# Nanobody mutations against a HicA family toxin

The target is a bacterial addiction module toxin of the HicA family.

Target sequence: MPSINNISWKLFEKFVVHIGCVFVRQKGSHRMFFKSGLKQPIVIPCHSNKPLMPGVIRNNLKTLGMTPKEFLEIVRYL

Starting nanobody, numbered sequentially: DVQLQESGGGLVQAGGSLRLSCAASGSIRSFKAVGWWRQAPGKEREFVARIILNRYIFLADSVKGRFTISIDSAENTLALQMNRLKPEDTAVYYCFADRSDEYWGQGTQVTVSS

Folding the sequences together gives this model.
């Protein structure tokens, strides 16, 4: 079972592409994605094999208008 | 135990439309995911469409713009509206539902003639 404490940046990137975001640019160790209607881009740190900090995930999900519970269920089907 | 039953398959000319329905013995909205898969002769079963958490709709690239998936809460059914059908859409279509276990229907044949 996936947990918000165990999400790699690669898995999170796959997820944002899956829900319709497109890659915009990479600036240093941060990859940026966008989707029409968002207030700001999705920003994913891409420099570590460690899981993403849950705060990074939650902030991006807030931008997407999605709860962590909804996110985790969608990830199960990737 | 949950039972799923597809209906609405048949023979249709290319460019035509069909509407598939899937009736469930339990509440269709109680599943984490519901959807449609298809299998053509000699090919692997492939994803067509799903609804996750009664809200998030995903379609295979090959059917985007032509197929629409929906839940009819009043009839307690999952529907697949298939428009602008192509011979390549010919397959057995399976209803799928996921809760604690995965459930599959028996399938309904869709045949699209050129």

All structures and outcomes here are computer predictions, with nothing measured in a lab.

## Design 1

The nanobody receives p.Ile52Glu and p.Tyr56Phe in CDR2. Ile52 rests against target Ile74 and Tyr77, while Tyr56 contacts target Met66, Glu70 and Ile74 and hydrogen-bonds to Glu70.

Predicted affinity falls sharply, and no reliable pose emerges. Burying a carboxylate against hydrophobic side chains could be responsible, as could losing the tyrosine hydroxyl.

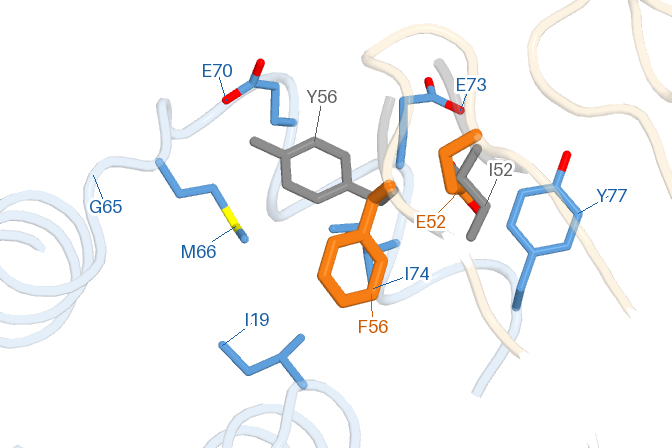
Overlaid on the incumbent's pose, p.Ile52Glu and p.Tyr56Phe appear near target Glu70, Ile74 and Tyr77, with old side chains gray, new ones orange and target residues blue. These views use one predicted model apiece and draw its polar contacts as dashes; the text counts only contacts that most of the models share.

## Design 2

Here p.Tyr56Ala accompanies p.Phe58Gln. Phe58, also in CDR2, lies against target His18, Ile19 and Ile74, beside the patch Tyr56 covers.

The predicted loss is large, and the binder's placement becomes uncertain. Removing both rings probably leaves too little to cover this largely hydrophobic surface.

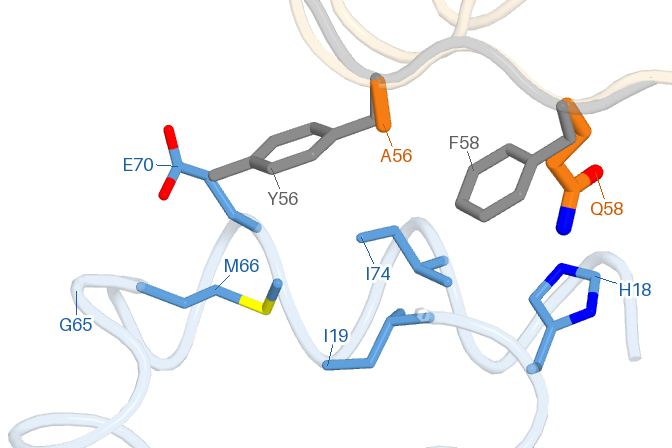
The overlay shows p.Tyr56Ala and p.Phe58Gln with target His18, Ile19, Met66 and Ile74.

## Design 3

The single mutation p.Lys32Leu replaces a CDR1 lysine that sits near another positive charge, target Arg76.

It scores far below the incumbent, without a dependable pose. Removing the repulsion is evidently not enough; leucine may be a poor match for these charged surroundings.

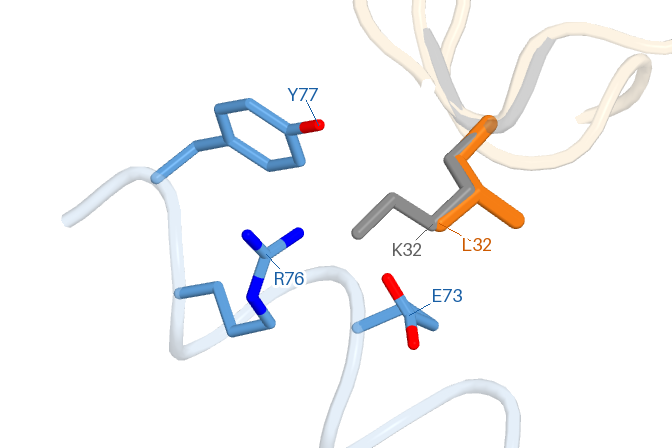
Target Glu73, Arg76 and Tyr77 surround the overlaid p.Lys32Leu.

## Design 4

This design combines p.Lys32Asn, again near target Arg76, with p.Asp101Gly at a CDR3 position lacking any stable target contact.

Predicted affinity increases, making this the new incumbent. Asn32 settles against target Glu73, while Gly101 makes no lasting contact. A small, neutral, polar residue plausibly suits position 32 better than lysine or leucine, although the gain cannot be assigned to either mutation alone.

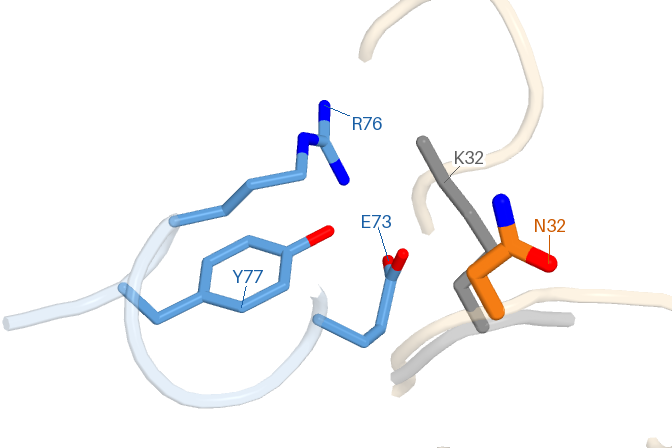
The p.Lys32Asn site is shown with target Glu73, Arg76 and Tyr77.

## Design 5

Next come p.Arg55Ile and p.Tyr56Leu. Both original CDR2 residues engage target Glu70, Arg55 through a salt bridge and Tyr56 through a hydrogen bond.

The pair is predicted to impair binding severely, and no convincing complex forms. Neither aliphatic side chain can supply those polar interactions, which may explain the drop.

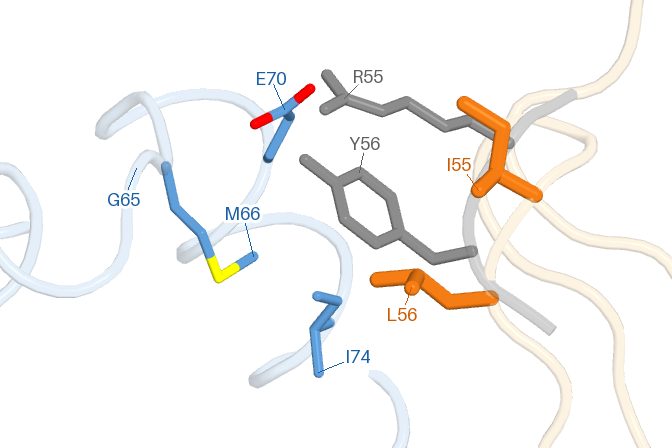
Mutations p.Arg55Ile and p.Tyr56Leu appear with target Gly65, Met66, Glu70 and Ile74.

## Design 6

In CDR2, p.Leu53Gly is paired with p.Tyr56Ile. Leu53 leans on Glu70 and Glu73 in the target's helix, and Tyr56 reaches Met66, Glu70 and Ile74 of the target.

A large predicted loss follows, with the pose unresolved. Both mutations remove contact surface, and glycine may also loosen the loop.

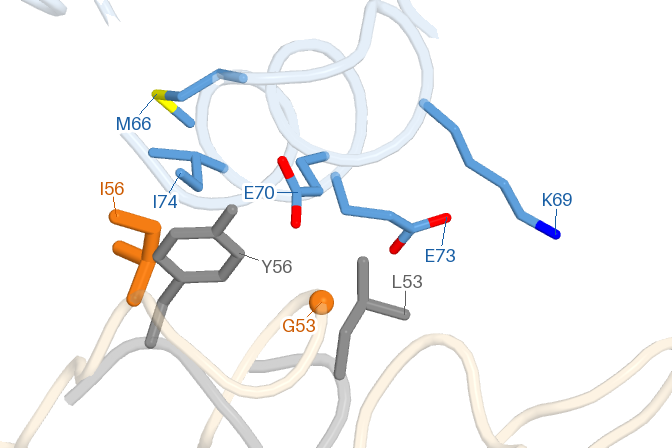
Target Met66, Glu70, Glu73 and Ile74 are drawn around p.Leu53Gly and p.Tyr56Ile.

## Design 7

The mutation p.Asp98Leu alters CDR3. In the incumbent, Asp98 forms a salt bridge with target Arg76 and both touches and hydrogen-bonds to target Tyr77.

Predicted affinity decreases steeply, leaving no trustworthy pose. Leucine is similar in size but offers neither charge nor a side-chain hydrogen bond, suggesting that the carboxylate is what matters.

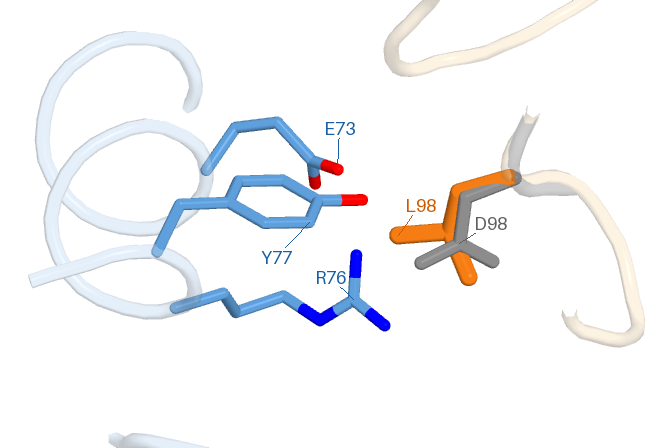
An overlay places p.Asp98Leu beside target Arg76 and Tyr77.

## Design 8

With p.Ala33Pro, the change falls on a small CDR1 residue that touches target Tyr77.

This scores well below the incumbent, and the binder cannot be placed reliably. Proline restricts the backbone and removes its amide hydrogen, so it may distort the loop.

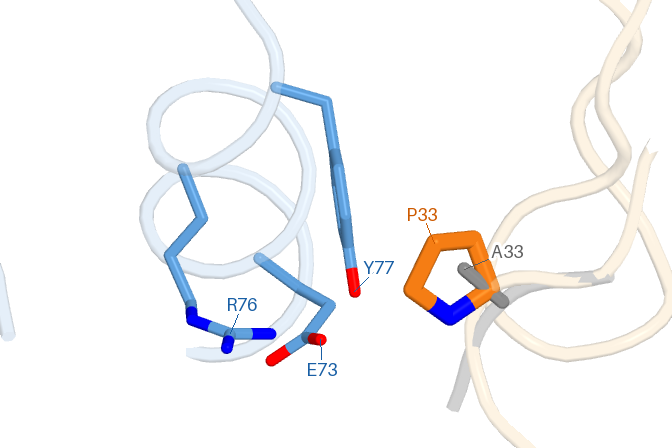
The overlaid p.Ala33Pro is shown near target Glu73, Arg76 and Tyr77.

## Design 9

Here p.Ala33Trp joins p.Ile52Met. Both original residues contact target Tyr77, and in the incumbent Ile52 also meets target Glu73 and Ile74.

Predicted affinity falls, and the nanobody docks differently. Trp33 now lies against target Lys35, and Met52 against target Met66. Tryptophan may be too bulky for the space beside Tyr77, though methionine could contribute to the shift.

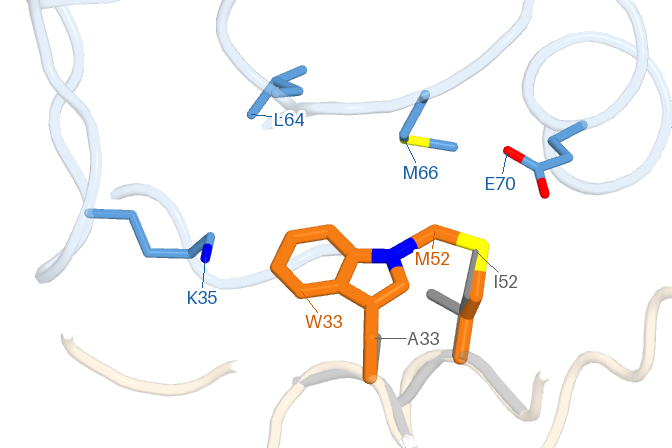
With the old binder laid onto the new pose, p.Ala33Trp and p.Ile52Met appear near target Lys35 and Met66.

## Design 10

This design carries p.Arg50Ile and p.Tyr56Ser. Arg50 in CDR2 rests on target Tyr77, while Tyr56 spans target Met66, Glu70 and Ile74.

The result is a large predicted loss with no credible pose. Both replacements are shorter and probably fail to reach their partners, even though serine retains a hydroxyl.

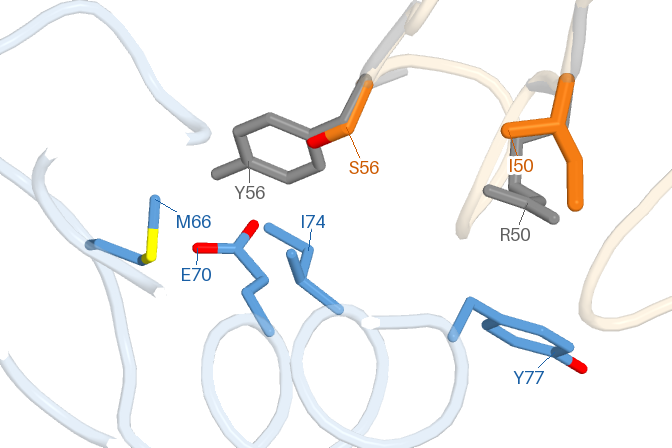
Target Met66, Glu70, Ile74 and Tyr77 frame the overlaid p.Arg50Ile and p.Tyr56Ser.

## Design 11

The mutations are p.Asn32Lys and p.Asn54Pro. Asn32 touches target Glu73, whereas Asn54 in CDR2 has no persistent target contact.

Predicted affinity drops heavily, and the pose is uncertain. Lysine may restore the repulsion with target Arg76, but the starting design docks despite it, so proline straining CDR2 is also a plausible cause.

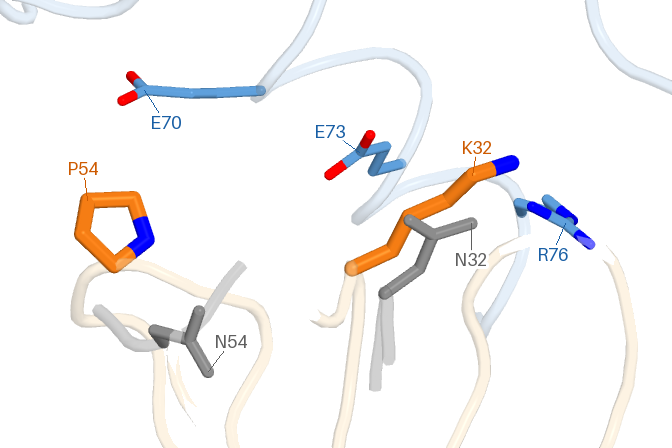
Mutations p.Asn32Lys and p.Asn54Pro are drawn with target Glu70, Glu73 and Arg76.

## Design 12

Now p.Asn32His comes with p.Arg55Tyr, replacing the residue against target Glu73 and the one salt-bridged to target Glu70.

The design scores far below the incumbent and yields no reliable complex. Losing the charge pair is a likely contributor, while histidine's own effect cannot be separated out.

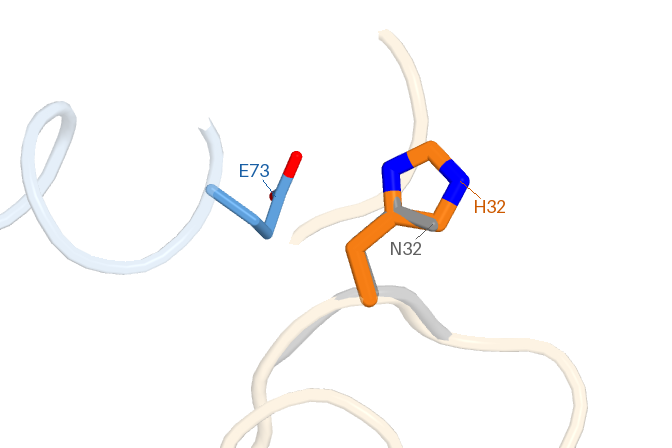
The overlay shows p.Asn32His next to target Glu73.

## Design 13

This pairing is p.Tyr56Arg with p.Phe58Leu. The two original rings together cover target His18, Ile19, Met66, Glu70 and Ile74.

It is predicted to impair binding greatly, with no settled pose. Arginine could in principle pair with Glu70, but neither replacement offers a broad aromatic face, which this patch may need.

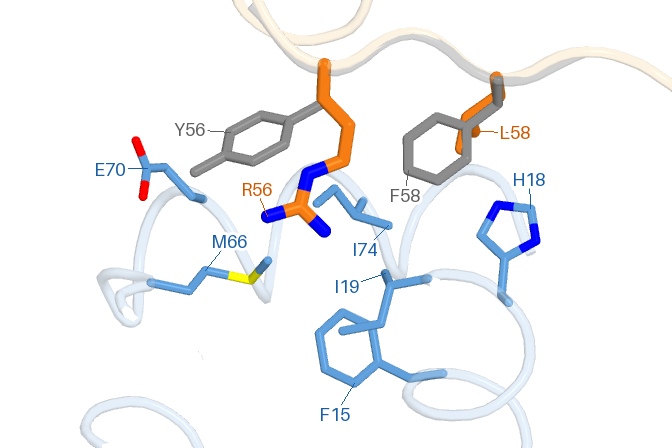
Overlaid p.Tyr56Arg and p.Phe58Leu appear among target His18, Ile19, Met66, Glu70 and Ile74.

## Design 14

On its own, p.Tyr56Trp replaces the ring that contacts target Met66, Glu70 and Ile74 and hydrogen-bonds to Glu70.

Predicted affinity rises sharply, and this becomes the incumbent, retaining Asn32 and Gly101. Trp56 keeps all those interactions. Nearby, binder Leu53 gains contact with target Lys69, and binder Arg55 hydrogen-bonds to the backbone of target Gly65. The indole probably fills the patch better while still donating a hydrogen bond, a combination no other replacement tried here offers.

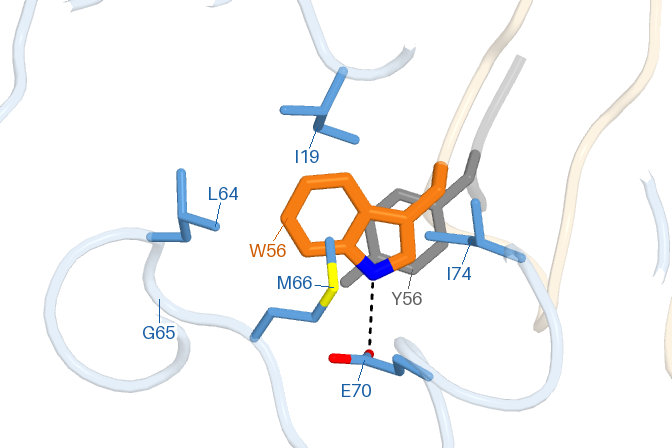
Target Gly65, Met66, Glu70 and Ile74 are shown around p.Tyr56Trp.

## Design 15

Here p.Arg55Tyr is tested alone. Arg55 now links to both target Glu70 and the backbone of Gly65 in a target loop.

The predicted loss is large. Tyr55 makes no stable target contact, and an added contact between binder Asp98 and target Tyr77 does not compensate. Arginine's reach and positive charge appear important.

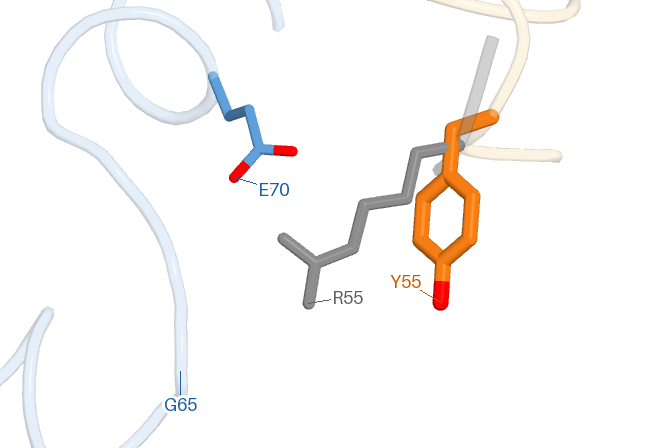
The p.Arg55Tyr site is drawn with target Gly65 and Glu70.

## Design 16

This design combines p.Asn32Asp, beside target Glu73, with p.Arg55Ser, at the residue holding target Gly65 and Glu70.

Predicted affinity decreases substantially. Asp32 still touches Glu73 but now brings two negative charges together, and Ser55 has no lasting target contact. Both changes plausibly hurt.

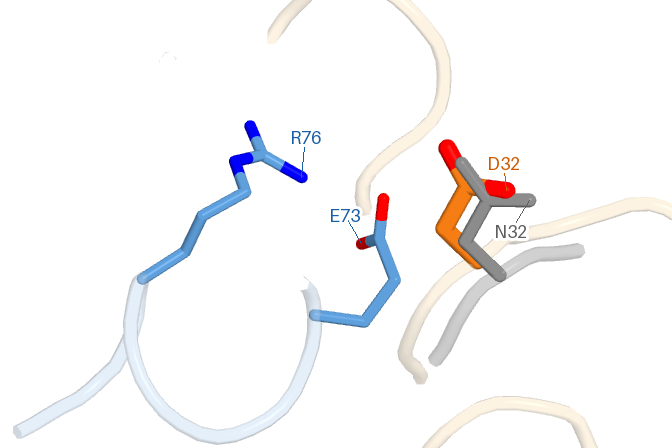
Target Glu73 and Arg76 are shown near p.Asn32Asp.

## Design 17

With p.Arg55Gly, the side chain that bonds to target Gly65 and Glu70 is removed entirely.

The design scores far below the incumbent, without a dependable pose. Extra flexibility may contribute, but the loss of arginine's interactions is common to every replacement at this position.

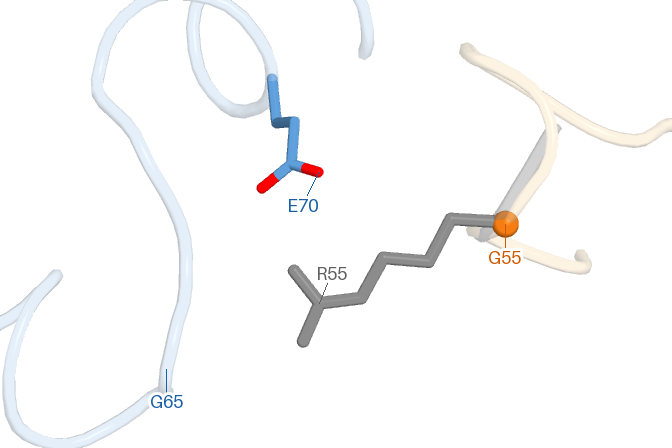
The overlay shows p.Arg55Gly with target Gly65 and Glu70.

## The resulting nanobody and what the target wants

Design 14 is the best overall, carrying p.Lys32Asn, p.Tyr56Trp and p.Asp101Gly. It scores far above the starting design, although its predicted interface is only moderately confident.

Final sequence: DVQLQESGGGLVQAGGSLRLSCAASGSIRSFNAVGWWRQAPGKEREFVARIILNRWIFLADSVKGRFTISIDSAENTLALQMNRLKPEDTAVYYCFADRSGEYWGQGTQVTVSS

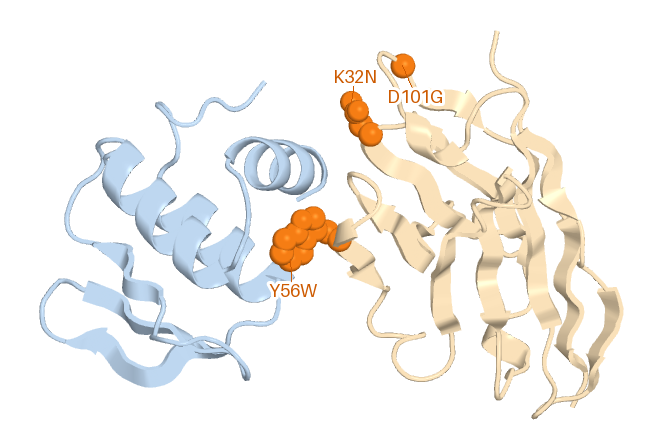
The final complex shows the target in pale blue, the binder in pale orange and side chains differing from the start as orange spheres.

The predictions favor a binder that covers the hydrophobic patch around target Ile74 and matches the charges along its edges. The clearest preferences come from single mutations: tryptophan at binder position 56 to cover target Met66 and Ile74 and hydrogen-bond to Glu70, arginine at 55 for target Glu70 and Gly65, and aspartate at 98 for target Arg76 and Tyr77.

Around target Tyr77, the modelled interface uses a small Ala33 along with Arg50, Ile52 and Phe96 of the binder. Binder Leu53 lies along target Lys69, Glu70 and Glu73, and binder Phe58 covers target His18, Ile19 and Ile74. Keeping these looks sensible, though positions 50, 52, 53 and 58 change only in pairs and 96 is untested. At binder position 32, between target Glu73 and Arg76, neutral asparagine is favored, with the caveat that it arrives alongside Gly101.

The predictions argue against giving up either salt bridge, or placing leucine at binder position 32 or proline at 33. Less directly, they discourage shrinking the aromatics at 56 and 58, adding bulk at 33, and putting charge at 32 or 52.